Replacements in an antibody Fv against ribosomal protein bL12

The target is a protein from Actinomycetes containing the C-terminal domain of large ribosomal subunit protein bL12, and the sequence may cover only one domain.

Target: MEPMDDAELSQRLASIESKLDTILSYLGLSHPLPATDPRQMPEVMQHVQAGKKIQAIKVYRERTGFGLKAAKDAIDAAAARR

Starting Fv: VH: EVQLQQSGAELVRPGSSVKISCKGSGYEFTRYFMNWVKQRPGQGLEWIGQIALRINVINYNGKFKGKATLTADKSSSTAYMQLSSLTSEDSAVYFCASIRLSPPPEQAFWGQGTSVTVSS VL: DIVLTQSPASLTVSLGQRATISCRASESVSDGDLSDLHWYQQKPGQPPKLLIYRASNLASGIPARFSGSGSRTDFTLTINPVEADDVATYYCQQFYDSPFTFGGGTKLEIK

Folding the sequences together gives this model.
């Protein structure tokens, strides 16, 4: 009984999430983004789209109060999903 | 003048609940993050959690999930912490703190503390 | 959880002397030039008061004899010169990763 490695787990989770989004779209439903998702924050996304990660992190933390580590991870994820 | 006024001392029985209030005045209440901190007698400080008041997001120390429940009423500039299923380990002074350490203006405002004593 | 270890646990100094308090993190609390490590002063019967934010920045209304330095895992609070009003316990806190932990505290006493 071998556990799935972290890379394989991440890929499978991403695939599941994509399939769920597709199903929700087909059903005419939208899954509202979490209140903490940078994509709901226009000023944050302005900086992400401009490639200004440091500024995006600062503005994101101003709104969420998240630690620097969590804020960096959220901004990196938002930048990757472009 | 900035003030964080906490509710008064509580003497309670084991197994009960208590709700502590923290009323802010003299500043923009929702621009800060409301934090709660525990301090047992003669001991250090322990972070319980915070509310990001602008977006109503709560982040708990996992140690206090199920013990503490954080809420806020923005219209009255008041934050609350409810402690449930009290035991002697919950006897402490509890502080609220309205904190913004990045970006400017960097400020931290602390309430006077609320003593909770759980006696059998 | 990031553990913050303060040393010494207590410190006795003479008026006018230099006091140095250390805070060591179990993992880095810095990203680039940002160090998410903060210092508080707590006097008996009072709430904590912010002294230093982001490792080295003096909080509003705090005398210049307080200063902070360090990065990543090793941070220092310096009080020079020490005055009678400085009798207190000093705490570091990190906001790098949740839970936002405190150090164990350092009691400062005047000889």
């Amino acid at each position: 009984m071998e556990p799935m490695d972290d890379a394989e787990l991440s890929q499978r989770l991403a695939s599941i999430e994509s399939k769920l989004d597709t199903i929700l779209s087909y059903l005419g439903l939208s899954h509202p983004l979490p209140a903490t998702d940078p994509r709901q924050m226009p000023e944050v996304m302005q900086h992400v789209q401009a490639g200004k990660k440091i500024q995006a992190i600062k503005v994101y933390r101003e709104r969420t109060g998240f630690g620097l580590k969590a804020a960096k991870d959220a901004i990196d994820a938002a930048a990757a999903r472009r | 003048e900035v003030q964080l006024q906490q509710s008064g001392a509580e003497l309670v029985r084991p197994g009960s609940s208590v709700k502590i209030s923290c009323k802010g005045s003299g500043y923009e209440f929702t621009r800060y993050f409301m934090n709660w901190v525990k301090q047992r007698p003669g001991q250090g400080l322990e972070w319980i959690g915070q509310i990001a008041l602008r977006i109503n997001v709560i982040n708990y120390n996992g140690k206090f999930k199920g013990k503490a429940t954080l809420t806020a009423d923005k219209s009255s500039s008041t934050a609350y912490m409810q402690l449930s299923s009290l035991t002697s380990e919950d006897s402490a002074v509890y502080f609220c703190a309205s904190i913004r350490l990045s970006p400017p203006p960097e400020q931290a405002f602390w309430g006077q503390g609320t003593s909770v004593t759980v006696s059998s | 959880d990031i553990v913050l270890t303060q040393s010494p646990a207590s410190l006795t100094v003479s008026l006018g002397q230099r006091a140095t308090i250390s805070c060591r993190a179990s993992e880095s609390v810095s990203d680039g030039d940002l160090s998410d490590l903060h210092w508080y002063q707590q006097k008996p019967g009072q709430p904590p008061k912010l002294l230093i934010y982001r490792a080295s920045n003096l909080a509003s209304g705090i005398p210049a004899r307080f200063s902070g330095s360090g990065s990543r895992t090793d941070f220092t609070l310096t009080i020079n010169p020490v005055e009678a009003d400085d009798v207190a316990t000093y705490y570091c806190q990190q906001f790098y990763d949740s839970p936002f932990t405190f150090g164990g505290g350092t009691k400062l006493e005047i000889k």

All structures and binding outcomes here are computed predictions, and none comes from an assay. Numbering is sequential along each chain. Binder residues carry VH or VL, and unprefixed residues belong to the target.

The starting design sits across the target's G65-F66-G67 loop and the helices on either side. VH covers E62 through G65 and reaches T36, with a salt bridge from VH R54 to E62. VL lies against L68, K69 and K72. VL D36 pairs with R61, VL D97 pairs with K69, and VL Y96 makes backbone hydrogen bonds with L68 and K69.

Trial 1 is VL D31L, in CDR-L1, where the aspartate rests against L68 and K72. As I read the prediction, this is a gain for binding. Leucine keeps both contacts and adds I54. A nonpolar side chain probably suits these aliphatic neighbours better than a carboxylate, which is costly to pull out of water. This becomes the working design.

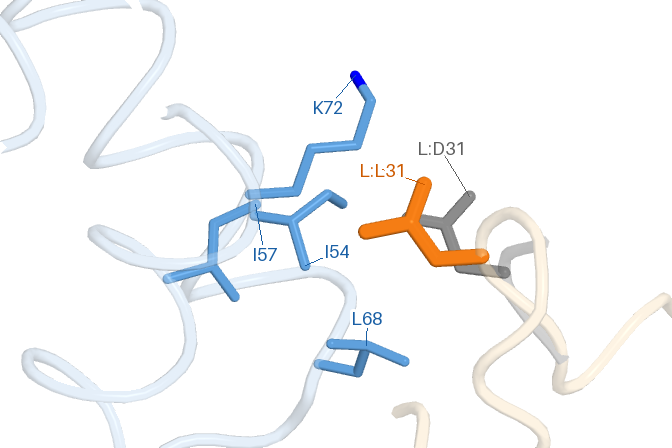
VL D31L with the old side chain in gray, the new one in orange, and target I54, I57, L68 and K72 in blue. Only one of the repeated predictions is pictured each time, with dashes for its possible hydrogen bonds; a bond that most other predictions lack is treated as absent in the text.

Trial 2 is VL F95D, in CDR-L3. The phenylalanine makes backbone hydrogen bonds to R61 and L68. Against the working design, it computes as better. Aspartate trades those bonds for a salt bridge with R61, and a second acid beside that arginine is the likely benefit. VH L101 and VH S102 take over from VH P103 against E62, while VH A52 leaves T64. The replacement is carried forward.

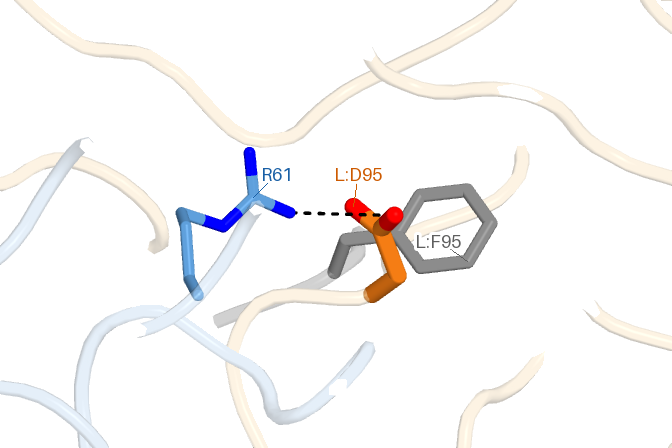
VL F95D beside target R61.

Trial 3 is VL A59Q, at a CDR-L2 alanine with no lasting target contact. I flag it as probably having no effect on predicted affinity. Glutamine is also out of reach, and the only change is VH P103 displacing VH L101 at E62. The working design stays.

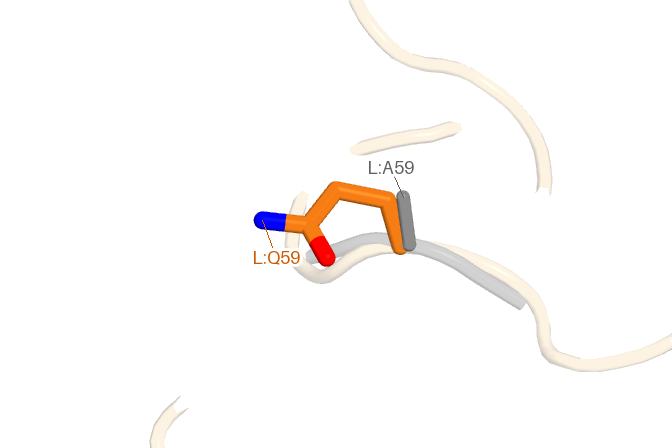
VL A59Q, with no target residue near enough to draw.

Trial 4 is VL L34M, at a CDR-L1 leucine that leans on L68. For predicted binding to the target, it is neutral. Methionine holds L68 and also reaches K58, so either nonpolar side chain seems adequate. Leucine stays.

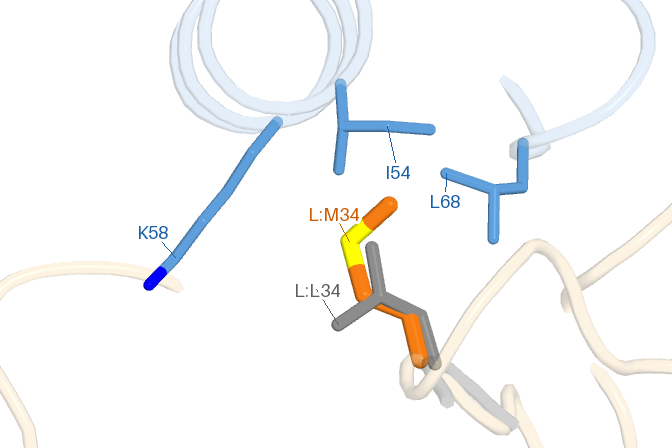
VL L34M with target I54, K58 and L68.

Trial 5 is VH R54Q, in CDR-H2. This arginine pairs with E62 in the starting design but has no stable contact in the working design. The way I see it, the replacement is a non-event for predicted binding. Glutamine finds no partner either, and there is apparently no interaction left to lose. It is not adopted here.

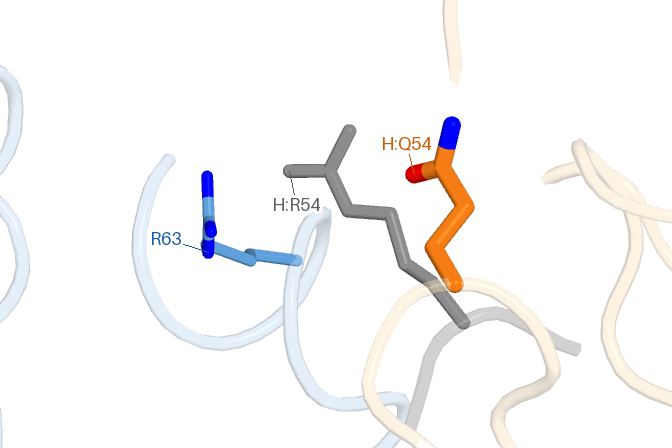
VH R54Q near target R63.

Trial 6 is VH I55L/VH S102Y/VL L34G. The old residues touch T64, E62 and L68, respectively. The computed comparison with the working design comes out far worse. VH L55 adds R63 and VH Y102 adds K58, but VL G34 only grazes L68, and VH L101 comes off E62. Uncovering L68 could be costly, as could fitting a large ring into CDR-H3, and the trial cannot separate them. All three are dropped.

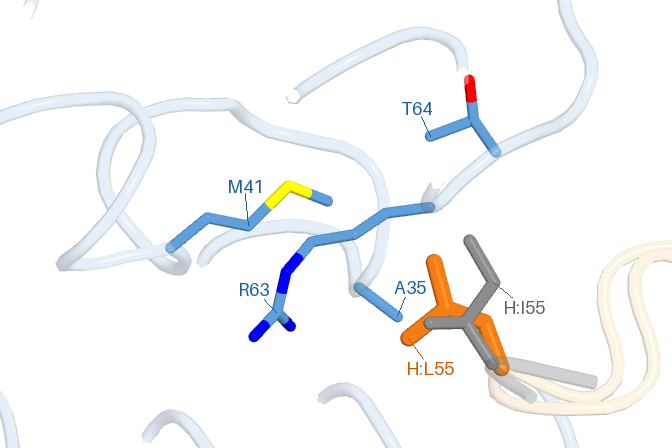
VH I55L with target A35, M41, R63 and T64, the old binder laid onto the new pose.

Trial 7 is VH F33R/VL D95I/VL F100S. VH F33, in CDR-H1, covers R63, T64 and G65; VL D95 pairs with R61; and VL F100, in CDR-L3, brushes G65 and G67. The flag here is a large predicted affinity loss. VH R33 retains only G65, VL I95 has a backbone hydrogen bond to R61 in place of the salt bridge, and VL S100 loses contact. VH V57 also leaves F66. Removing two rings around the target's loop along with a charge pair plausibly adds up. None is kept.

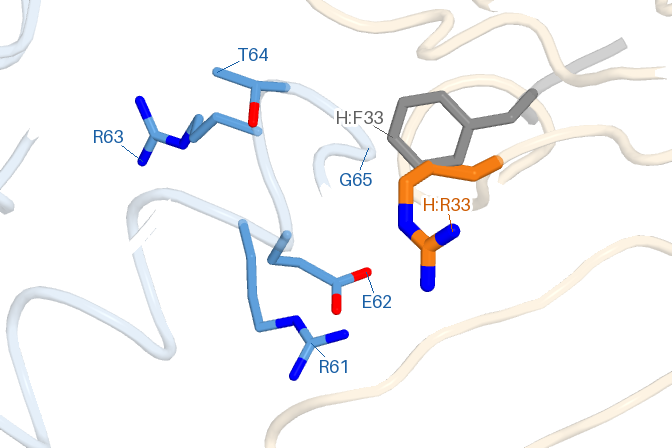
VH F33R with target R61, E62, R63, T64 and G65.

Trial 8 is VL D95L/D97G/F100W, all in CDR-L3. The aspartates pair with R61 and K69, and the phenylalanine skims G65 and G67. For binding to the target, the set is predicted to be detrimental. Both salt bridges go. VL L95 makes a backbone hydrogen bond with L68, VL W100 settles against G67, and VH N59 meets F66, but these additions seem not to repay the lost charge pairs. The working design stands.

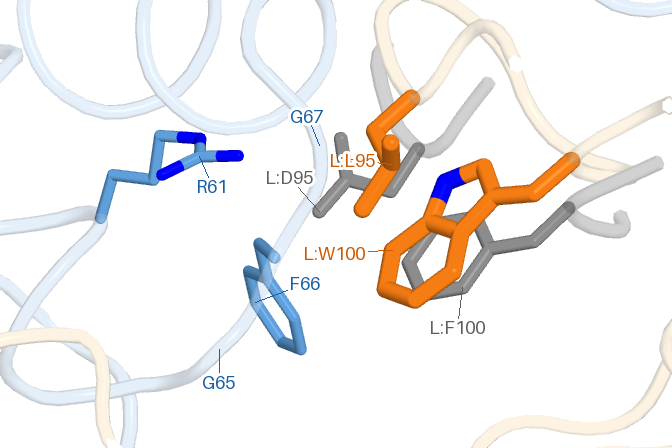
VL D95L/F100W with target R61, G65, F66 and G67.

Trial 9 is VH I55A/VL D95S/VL D97G, changing the CDR-H2 residue on T64 and the partners of R61 and K69. I read this as a loss for modelled binding. VH A55 touches R63 instead, VL S95 bonds to the L68 backbone, and VL G97 contacts nothing consistently. The same two salt bridges vanish as in trial 8, making them the leading suspects, though the smaller VH side chain may contribute. The set is discarded.

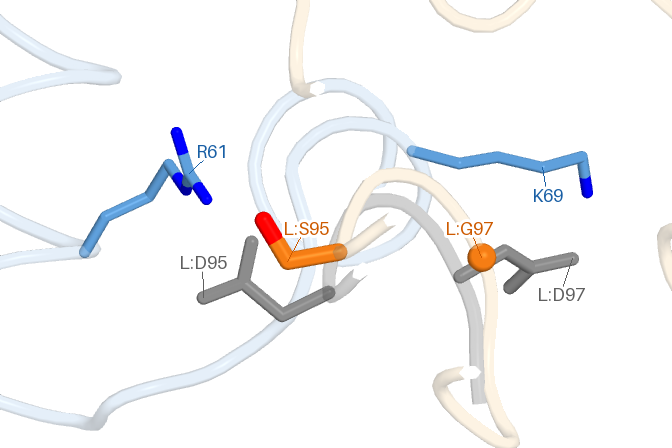
VL D95S/D97G with target R61 and K69.

Trial 10 is VL L34R/D36E/D95L. VL L34 and VL D36 both lie against L68, and both aspartates pair with R61. Relative to the working design, the prediction is far worse. VL E36 preserves the contacts of its position, but VL L95 gives up its salt bridge, and VL R34, while still on L68, brings positive charge close to R61. Removing an acid and adding a base around the same arginine probably compound each other. Nothing is carried forward.

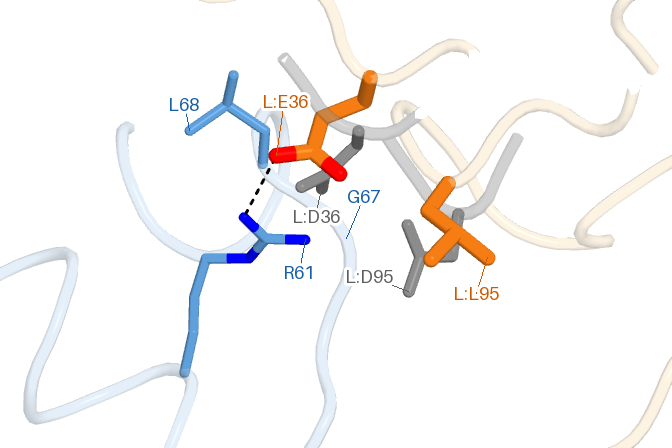
VL D36E/D95L with target R61, G67 and L68.

Trial 11 is VH N56D, at a CDR-H2 asparagine that does not engage the target. I flag this one as likely leaving computed affinity unchanged. The aspartate has no partner, which suggests that negative charge needs a well-placed base to help. Asparagine stays.

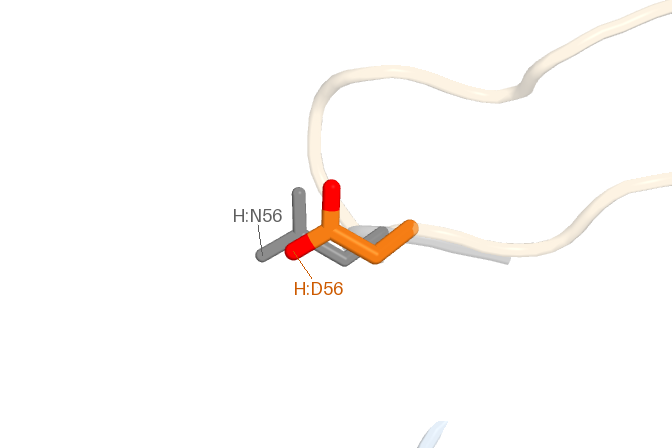
VH N56D, with no target residue close enough to show.

Trial 12 is VL F100H, at the ring that lightly touches G65 and G67. For predicted binding, it is strongly detrimental. Histidine has no lasting target contact, but losing so faint a touch does not explain the size of the drop. Phenylalanine may support CDR-L3 or the packing between VH and VL in a way that a smaller, more polar side chain cannot. Phenylalanine stays.

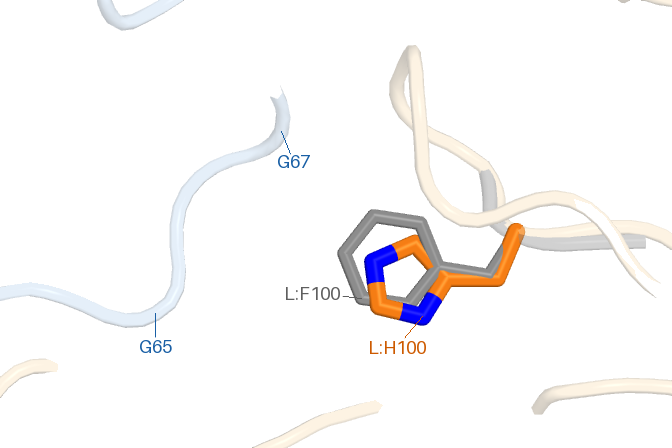
VL F100H beside target G65 and G67.

Trial 13 is VH R54Q/VL G32E/VL S35H, the last two in CDR-L1. None of the old residues has a stable target contact. My reading is a gain for predicted binding. VL E32 now lies against I54, without a salt bridge, while VH Q54 and VL H35 remain clear of the target. Since VH R54Q alone is neutral in trial 5, the VL pair is the likelier source, through extra cover on I54 or a changed loop shape. Neither is tested alone. All three enter the working design.

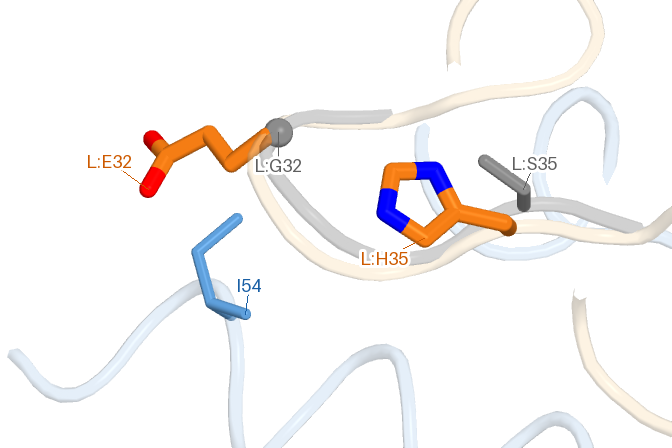
VL G32E/S35H with target I54.

Trial 14 returns to VL L34M, now that the leucine touches I54 as well as L68. It computes as equivalent to the working design. Methionine keeps L68 and exchanges I54 for K58, apparently an even trade. Leucine is retained.

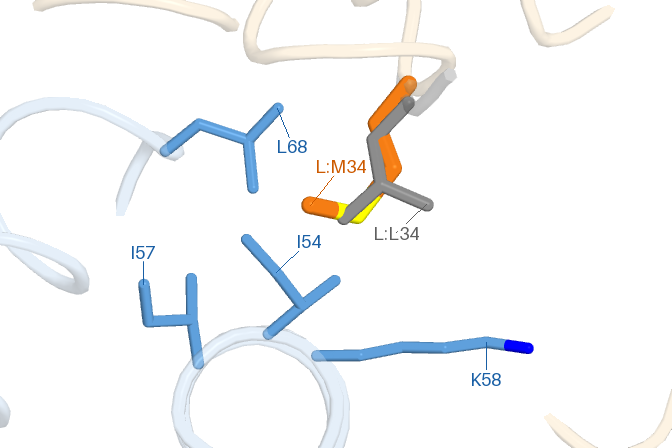
VL L34M with target I54, I57, K58 and L68.

Trial 15 is VH R31L, at a CDR-H1 arginine with no persistent target contact. The flag is a probable lack of effect on predicted affinity. Leucine also stays off the target, so its nonpolar surface presumably has nothing to bury against. The working design is unchanged.

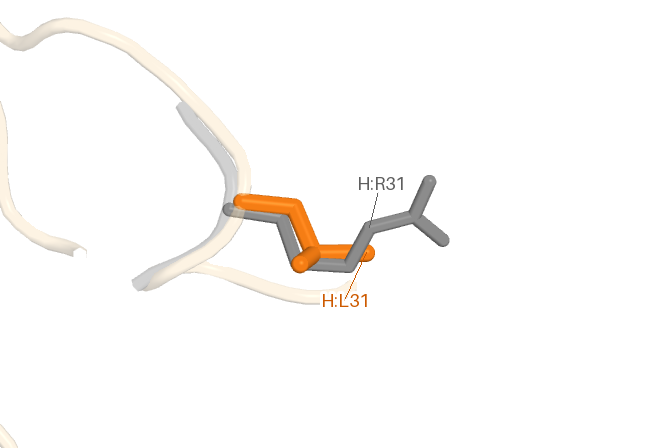
VH R31L, with no target residue within drawing range.

Trial 16 is VH I55E/VL D36Y/VL R54Q. VH I55 rests on T64, VL D36 pairs with R61 and touches L68, and VL R54, in CDR-L2, sits near the like-charged R61. For binding to the target, the set is predicted to be strongly detrimental. VH E55 gains a salt bridge with R63 and VL Q54 removes the like-charge contact. However, VL Y36 lies against R61 and L68 with no salt bridge, and the pose shifts, taking VL L34 off I54 and L68 and VH L101 off R61. Swapping an acid for a bulky ring at R61 is a plausible cause, though not isolated. All three are dropped.

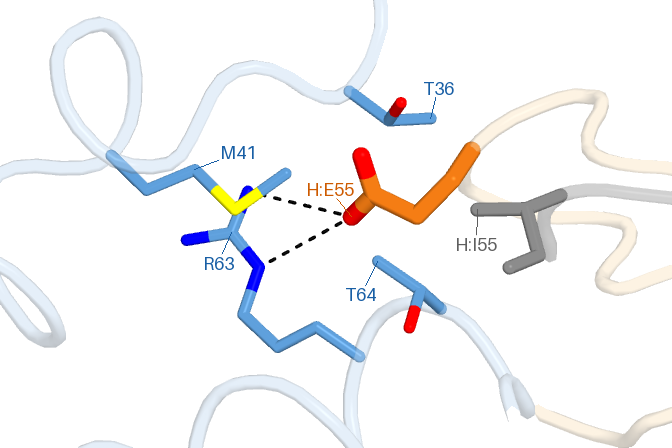
VH I55E with target T36, M41, R63 and T64.

Trial 17 is VL D95L alone. The aspartate now holds R61 by both a salt bridge and a backbone hydrogen bond. As I see it, this is a loss for computed binding. Leucine keeps the backbone bond and adds one with L68, but the salt bridge goes and VH L101 leaves R61. Phenylalanine and leucine both fall short of aspartate in single replacements, which points to the charge as what matters here. Aspartate stays.

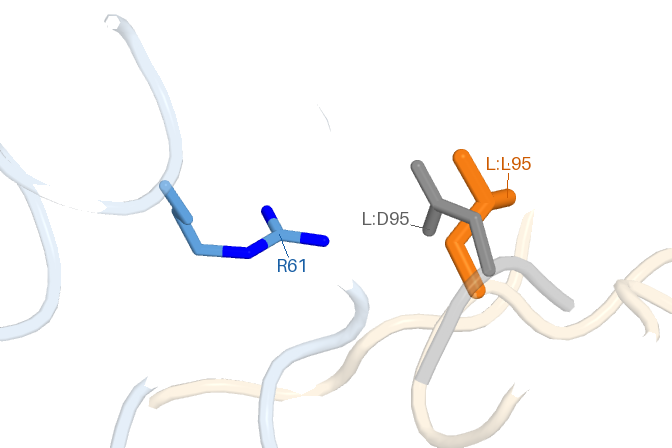
VL D95L beside target R61.

The best design overall is the one from trial 13, carrying VH R54Q and VL D31L/G32E/S35H/F95D. It is predicted to bind far better than the start, with a confidently modelled interface.

Final Fv: VH: EVQLQQSGAELVRPGSSVKISCKGSGYEFTRYFMNWVKQRPGQGLEWIGQIALQINVINYNGKFKGKATLTADKSSSTAYMQLSSLTSEDSAVYFCASIRLSPPPEQAFWGQGTSVTVSS VL: DIVLTQSPASLTVSLGQRATISCRASESVSLEDLHDLHWYQQKPGQPPKLLIYRASNLASGIPARFSGSGSRTDFTLTINPVEADDVATYYCQQDYDSPFTFGGGTKLEIK

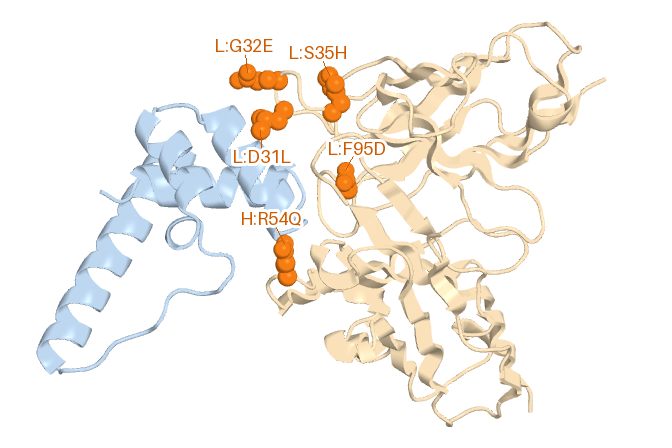
The whole final complex, with the target in pale blue, the binder in pale orange, and side chains that differ from the start as orange spheres.

The predictions favor acids facing the target's R61 and K69. The evidence is clearest for VL D95 at R61. VL D36 at R61 and VL D97 at K69 also look worth keeping, although they change only in combinations. Beside them, the backbone of VL Y96 holds L68 and K69.

The patch around I54, I57 and L68 favors nonpolar cover, with leucine at VL 31 and leucine or methionine at VL 34. VL E32 extends that cover on I54, though its benefit is shown only in combination. Along R61 through F66, the favored design keeps VH F33, VH I55, VH V57, VH L101 and VH S102 in contact, with VH Q50 bonded to the G65 backbone. VL 100 favors phenylalanine despite its slight contact.

The predictions argue against removing the acids around R61, adding positive charge beside it, or putting a smaller polar residue at VL 100. Single replacements that stay out of the target's reach change little, and extra contacts elsewhere do not rescue designs that lose the charge pairs.